Shaping a nanobody against a Flavobacteriia sorting domain

A protein surface made of strands and short loops poses a mixed chemical problem. Its aromatic rings offer contacts that exclude water, but the hydroxyls and lysines among them are costly to bury without a polar partner. The target here, a secretion system C-terminal sorting domain-containing protein from Flavobacteriia, presents such a surface to a nanobody. All the complexes are computer models, so every structure and binding outcome is a prediction rather than a measurement.

Target sequence: MFESTVGSTLATNDFNTPEMGISFYPNPIQKDLNLQSTAIELSKNVTYYISDTTGKIVKKGNVKNKTIDVENLNSGVYFIHLNIDGKKQNFKFIKN

Starting nanobody: QVQLVESGGGLVQAGGSLRLSCTASGYTSGIGIMAWYRQAPGKERELVAAIDRGGDTFYADSVKGRFTISRDNTKNTVSLQMDSLKPEDTAVYYCNAGRFLSPSGKMYDFWGQGTQVTVSS

A model of the two together, with the target as the first chain:
Amino acid sequence: MFESTVGSTLATNDFNTPEMGISFYPNPIQKDLNLQSTAIELSKNVTYYISDTTGKIVKKGNVKNKTIDVENLNSGVYFIHLNIDGKKQNFKFIKN
Amino acid sequence: QVQLVESGGGLVQAGGSLRLSCTASGYTSGIGIMAWYRQAPGKERELVAAIDRGGDTFYADSVKGRFTISRDNTKNTVSLQMDSLKPEDTAVYYCNAGRFLSPSGKMYDFWGQGTQVTVSS
Repeated sequence: MFESTVGSTLATNDFNTPEMGISFYPNPIQKDLNLQSTAIELSKNVTYYISDTTGKIVKKGNVKNKTIDVENLNSGVYFIHLNIDGKKQNFKFIKN
Repeated sequence: QVQLVESGGGLVQAGGSLRLSCTASGYTSGIGIMAWYRQAPGKERELVAAIDRGGDTFYADSVKGRFTISRDNTKNTVSLQMDSLKPEDTAVYYCNAGRFLSPSGKMYDFWGQGTQVTVSS
């Protein structure tokens, strides 16, 4: 049986993925979660969902202008889940 | 820990339908997100659909309108109804469950062994 862990200290993993060099900033975030990647220029098929620490989906959609507006989320810890060019990308972030 | 057991894979002709099922057992307290991923030959594993305990869903754009994810919280079962199947849907499909530990902010992923779906043209 397979088991994996997404822990509370993911700062090093939050800045890069193995194949695309994707990172998010700022962290913590107040308004806009910005996607930065050497491989993503204006991907039109980057879909996402965000979950809170109880596993509730709190936001979903498509990335617009390499940003995701998280202003309306309450302060706390969240997980973002992305499909980019058919690749799984998961990151933990902190909303202020 | 958590064990995930998938069923329902197989061979189907294009345009056909298939229903995958996955049951979580063991220490299932705190499972918040259940999901299906798939991995086609020579490609990375990708998220297909996800569902939370309240029934809110996410779908990859490539499957919207054709696939429906659902869950039964009392049985800890997630299902994926796959309609209008295309050869491009051929992959190993993996069940995933995320256990969330609040307020610590930790999440643990659990994976099934996968079930093959093959769509012939």

Residues are numbered sequentially along each chain, not by an antibody convention. At the start, the nanobody's binding loops CDR1 and CDR2 meet the region around the target's Tyr49 and Ile57, CDR3 reaches the target's Thr53, Phe79 and His81, and framework residues touch its Lys88. Every replacement is in the nanobody. Each variant is built from and compared with the baseline, the best design up to that point.

1. F100W is predicted to bind much more weakly. The original Phe100, in CDR3, lies against the target's Thr53, Thr54, Gly55 and Phe79. With tryptophan, no reliable binding arrangement emerges, which suggests that the fused rings are too bulky for this spot.

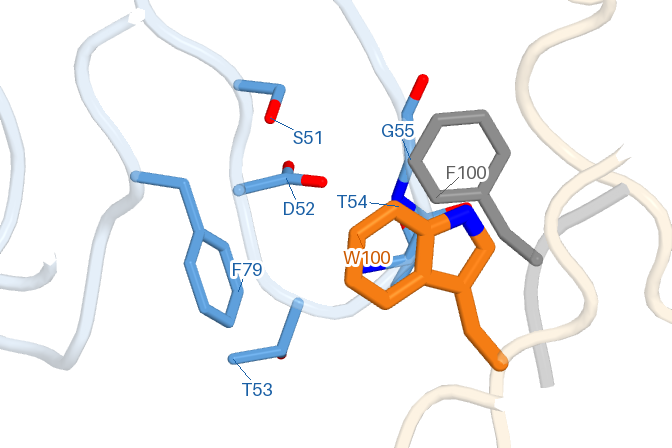
F100W near target Thr53, Thr54, Gly55 and Phe79, with the old side chain gray, the new one orange and target residues blue. These views use one predicted model apiece and draw its polar contacts as dashes; a bond that most other predictions lack is treated as absent in the text.

2. For I33R + M107N, predicted binding is far weaker. Ile33 in CDR1 normally touches target Tyr49, Gly55 and Ile57, while Met107 in CDR3 covers target Phe79 and His81. The variant cannot be placed with confidence. Polar groups probably suit these largely nonpolar contacts poorly, though either replacement could be responsible.

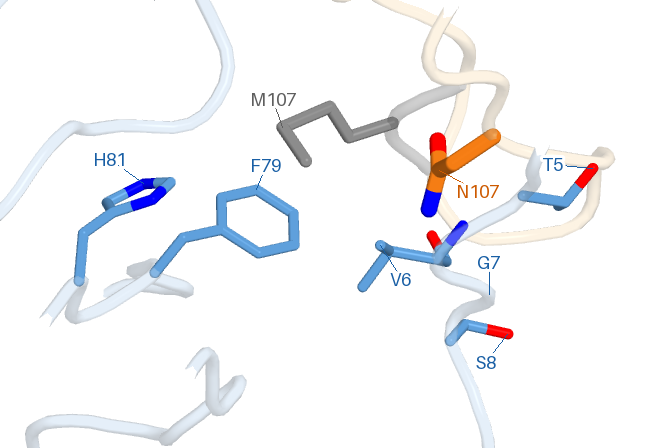
M107N laid onto the earlier pose, near target Phe79 and His81.

3. G105Q is predicted to bind more tightly and becomes the baseline. Gly105 in CDR3 offers only a backbone hydrogen bond to target Lys92; glutamine instead rests against target Thr53 and Val77, plausibly covering surface that glycine cannot reach. The framework also gains contacts, including a backbone hydrogen bond from Arg45 to target Asn83.

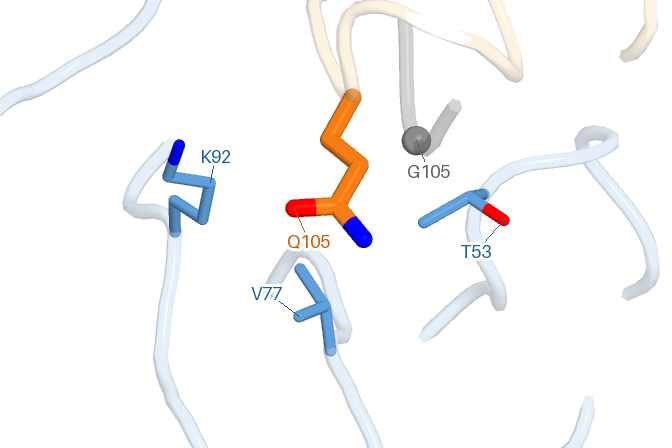
G105Q with target Thr53, Val77 and Lys92.

4. F58Y + M107L is expected to bind much more weakly. In CDR2, Tyr58 hydrogen-bonds to target Thr47 and reaches Tyr48 and Tyr49, but gives up phenylalanine's contact with Lys60. Leu107 keeps target Phe79 while losing His81 and Asn90, and the nanobody repositions. A new hydrogen bond does not guarantee a net gain, and the shorter reach of leucine may contribute to the loss.

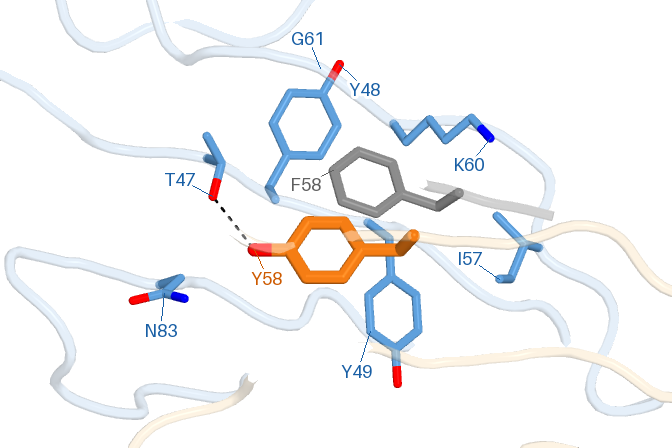
F58Y with target Thr47, Tyr48, Tyr49 and Lys60.

5. With G98E + F100Y, the nanobody is predicted to bind more tightly, and both CDR3 replacements are carried forward. Gly98 has no persistent contact, whereas Glu98 forms a salt bridge with target Lys88 and hydrogen bonds with Tyr49 and His81. Tyr100 retains most of the ring's contacts and adds hydrogen bonds to target Ser51 and His81. As the binder resettles, its Asn96 also bonds to target Lys88. Supplying partners for these polar groups probably helps, though the credit cannot be divided.

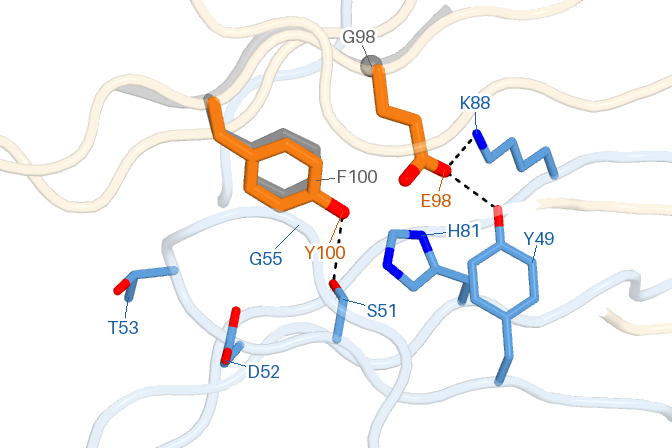
G98E + F100Y with target Tyr49, Ser51, His81 and Lys88.

6. F58D + Q105Y leaves predicted binding about the same, so neither is kept. Asp58 stays beside target Lys60 but loses Thr47. Tyr105 reproduces glutamine's contacts with target Thr53 and Val77 and the backbone bond to Lys92 that Gln105 now makes. Both positions seem tolerant, although opposing effects could cancel.

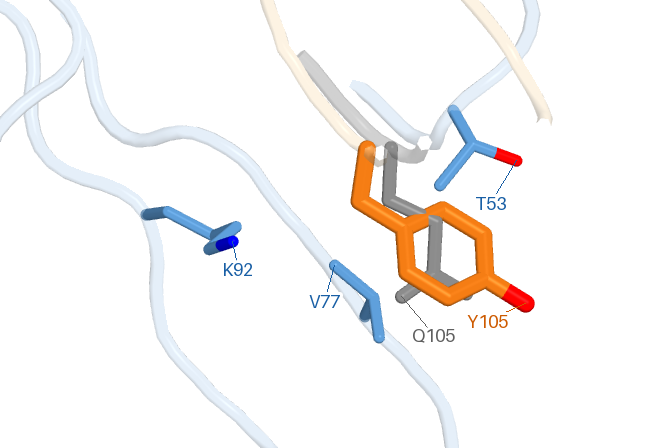
Q105Y with target Thr53, Val77 and Lys92, the old binder laid onto the new pose.

7. F58W is predicted to bind more weakly. Tryptophan keeps target Thr47 and Lys60 and adds Tyr49, but the binder moves and its framework Trp111 loses target Lys88. The larger ring may gain local contact at the expense of fit elsewhere.

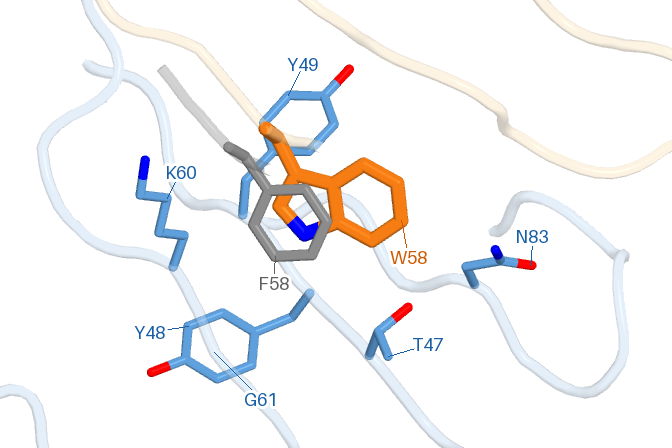
F58W with target Thr47, Tyr49 and Lys60.

8. Weaker binding is predicted for Y100L. Leucine still touches target Thr53 and Phe79, but loses Thr54, Gly55 and the hydrogen bonds to Ser51 and His81. The nanobody shifts, and its Asn96 lets go of target Lys88. Hydrophobicity alone appears insufficient to replace tyrosine's flat ring and hydroxyl.

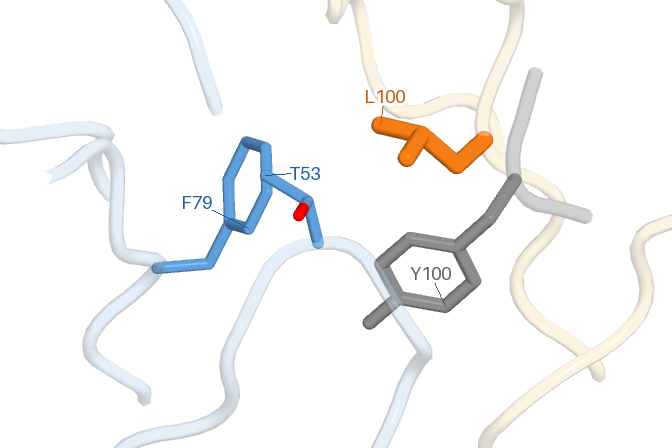
Y100L with target Thr53 and Phe79, the old binder laid onto the new pose.

9. I33V + E98W is predicted to bind far more weakly. Val33 no longer reaches target Ile57. Trp98 leans on target His81 and Asn90, but lacks glutamate's salt bridge to Lys88 and hydrogen bonds to Tyr49 and His81. Neighboring bonds from the binder's Asn96 and Tyr100 also disappear. Disruption of this polar network is a likely cause, though the pairing leaves room for doubt.

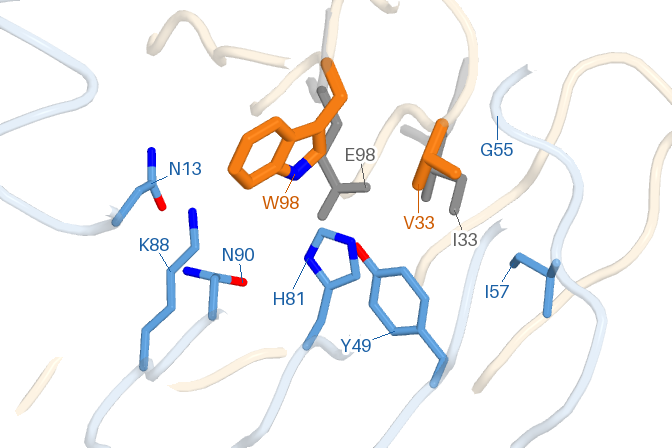
I33V + E98W with target Tyr49, Ile57, His81, Lys88 and Asn90.

10. For Y100H + Y108L, the model predicts much weaker binding. His100 retains target Thr53, Thr54, Gly55 and Phe79, but does not bond to Ser51 or His81. Leu108, also in CDR3, loses only a glancing contact with target Thr5. The binder shifts, and its Asp109 stops bonding to target Asn90. The lost hydroxyl is a plausible factor, but it is not isolated here.

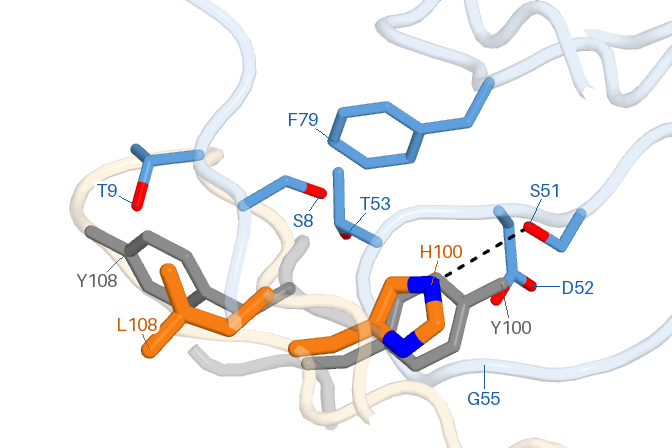
Y100H + Y108L with target Ser51, Thr53, Gly55 and Phe79.

11. D52Q is predicted to bind much more weakly. Asp52 in CDR2 sits against target Lys56 and Ile57 and hydrogen-bonds to the Ile57 backbone. Glutamine yields no dependable model of the complex. Because it is both longer and uncharged, it may spoil the bond's geometry, the attraction to the nearby lysine, or both.

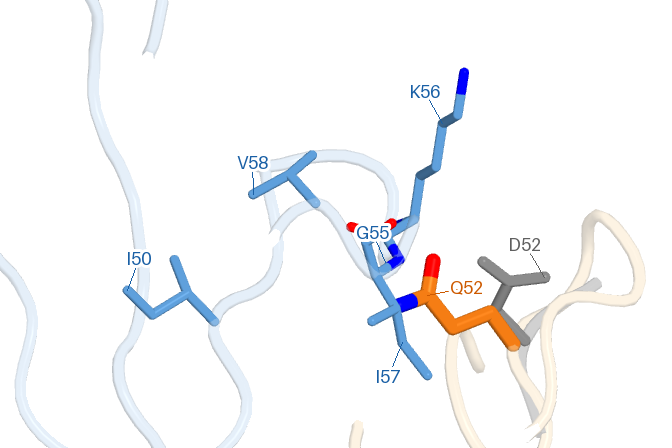
D52Q laid onto the earlier pose, near target Lys56 and Ile57.

12. F58L is predicted to bind more tightly and joins the baseline. Leucine preserves contact with target Thr47 and Lys60 and adds Tyr49, while the binder's Ala50 loses that tyrosine. Tryptophan also reaches Tyr49 yet fares worse, so the advantage probably lies in making this contact with a compact side chain.

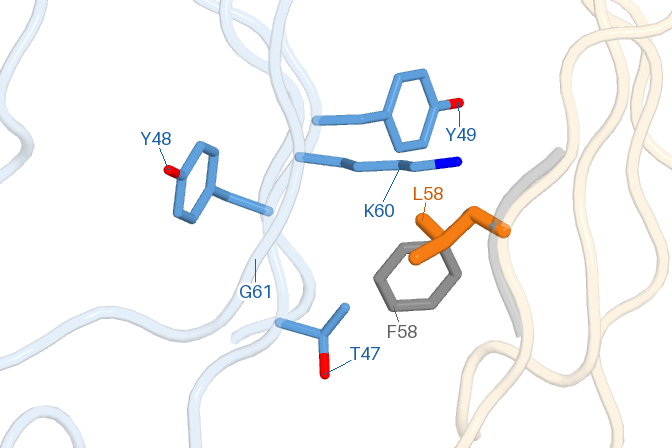
F58L with target Thr47, Tyr49 and Lys60.

13. I33L + S104K is expected to bind more weakly. Leu33 holds target Tyr49 and Ile57 but loses Gly55. In CDR3, Ser104 only grazes target Lys92, and Lys104 finds no lasting partner; the binder's Gln105 also loses its backbone bond to Lys92. Repulsion between the lysines or altered branching at position 33 could contribute.

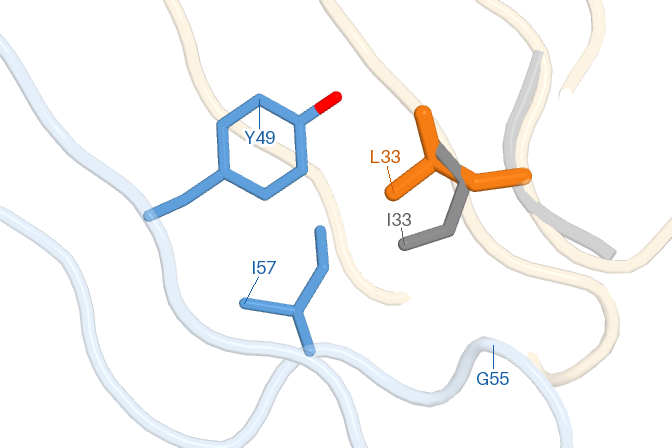
I33L with target Tyr49, Gly55 and Ile57, the old binder laid onto the new pose.

14. Predicted binding is weaker with N96Y + S102N, both in CDR3. Tyr96 keeps the hydrogen bond to target Lys88 and lies against that residue, while Asn102 turns a faint contact with target Thr53 into a bond to its backbone. However, the binder's Arg45 loses its bond to target Asn83, Glu98 its close packing with Tyr49, and Tyr100 its bond to His81. The added bulk may unsettle existing contacts.

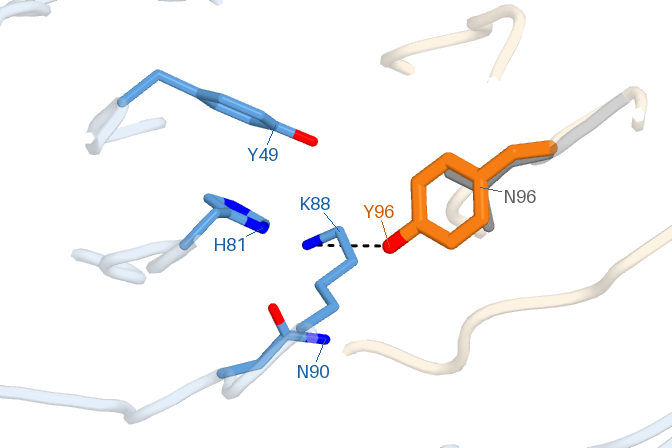
N96Y with target Tyr49, His81 and Lys88, the old binder laid onto the new pose.

15. K106V is predicted to bind about as well as the baseline and is not retained. Lys106 in CDR3 rests on target Phe15; valine just brushes Phe79 as the binder adjusts its position. The Phe15 contact therefore seems dispensable.

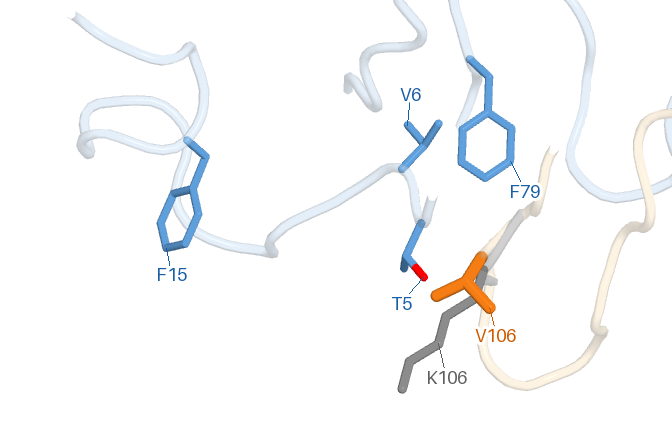
K106V with target Phe15 and Phe79.

16. E98N + Y100S is predicted to bind more weakly. Asn98 touches target His81 without glutamate's salt bridge or hydrogen bonds, and Ser100 makes only faint contact with target Thr53. The binder shifts, and its Asn96 loses the bond to target Lys88. Polarity alone seems inadequate when the side chains are too short to reach their partners.

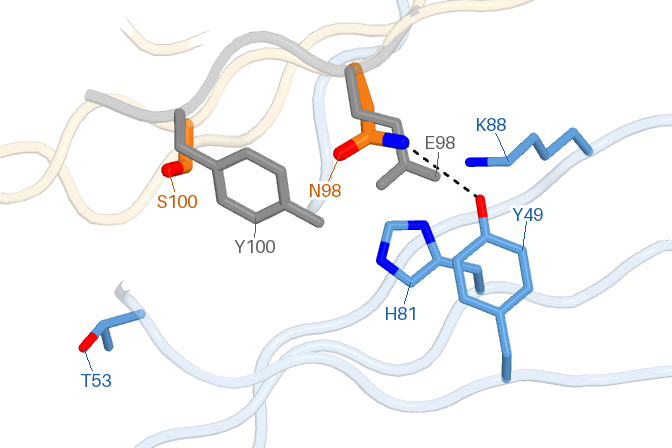
E98N + Y100S with target Tyr49, Thr53, His81 and Lys88, the old binder laid onto the new pose.

17. K106M makes little difference to predicted binding, and lysine stays. Methionine trades target Phe15 for light contacts with Leu10 and Phe79, while the binder's Tyr108 meets target Ser8. As with valine, a nonpolar side chain here brings no evident advantage.

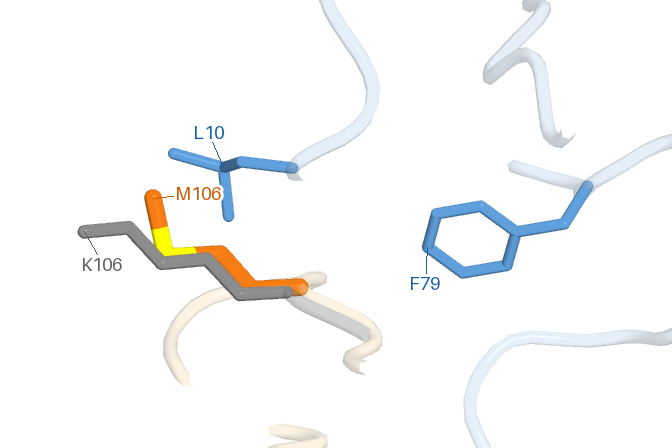
K106M with target Leu10 and Phe79, the old binder laid onto the new pose.

18. I33V alone is predicted to bind about as tightly as the baseline, which stands. Valine keeps target Tyr49 and Ile57 but loses Gly55, and the binder's Tyr100 loses its bond to target His81, apparently at little cost. This points toward E98W as the main problem in variant 9, although that variant has a different baseline.

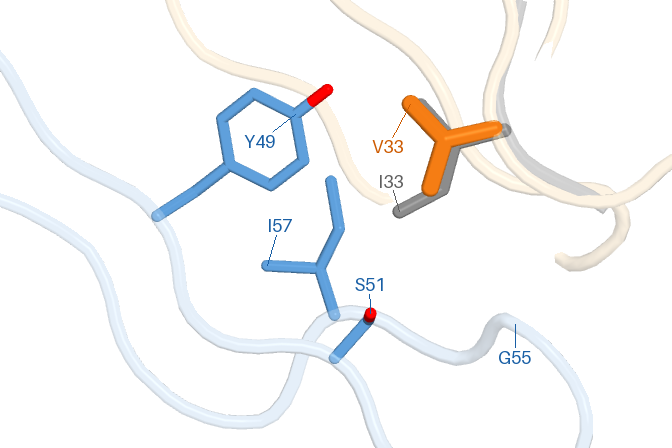
I33V with target Tyr49, Gly55 and Ile57.

19. With S102D, predicted binding is essentially unchanged, so serine remains. Ser102 only skims target Thr53, and aspartate has no consistent contact. A charge that finds no partner and can probably stay in water would be expected to matter little.

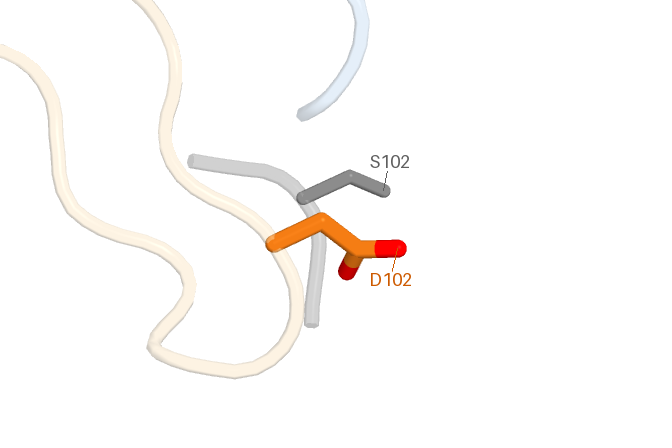
S102D, the old binder laid onto the new pose, with no target residue close enough to draw.

The best design is variant 12, carrying F58L + G98E + F100Y + G105Q. It is predicted to bind much more tightly than the starting nanobody, and its interface is modeled with confidence.

Final nanobody: QVQLVESGGGLVQAGGSLRLSCTASGYTSGIGIMAWYRQAPGKERELVAAIDRGGDTLYADSVKGRFTISRDNTKNTVSLQMDSLKPEDTAVYYCNAERYLSPSQKMYDFWGQGTQVTVSS

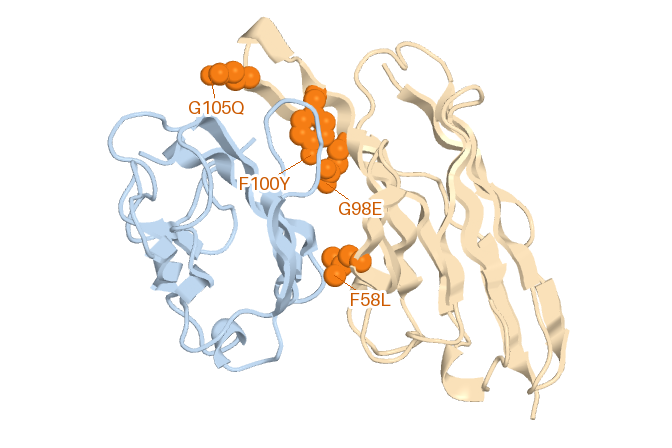
The final complex, with the target pale blue, the binder pale orange and side chains that differ from the start as orange spheres.

The predictions favor a binder that answers this target's polar groups while covering its rings. At the center, they favor glutamate at binder position 98, facing target Lys88, Tyr49 and His81, and tyrosine at 100, lying against Phe79 and the Thr53 to Gly55 loop with its hydroxyl toward Ser51. The binder's Asn96 and Asp109 also engage target Lys88, while its Asp52 anchors the Ile57 backbone.

Around these, the models favor compact leucine at binder position 58, isoleucine or valine at 33 beside target Tyr49, and a side chain such as glutamine at 105 that reaches target Thr53 and Val77. Met107, over target Phe79 and His81, is worth keeping, though it is never replaced alone. Positions 102 and 106 appear tolerant. The predictions argue against tryptophan at 58 or 100 and probably 98, smaller substitutes for Tyr100, glutamine at 52, and new local contacts that come at the cost of established ones.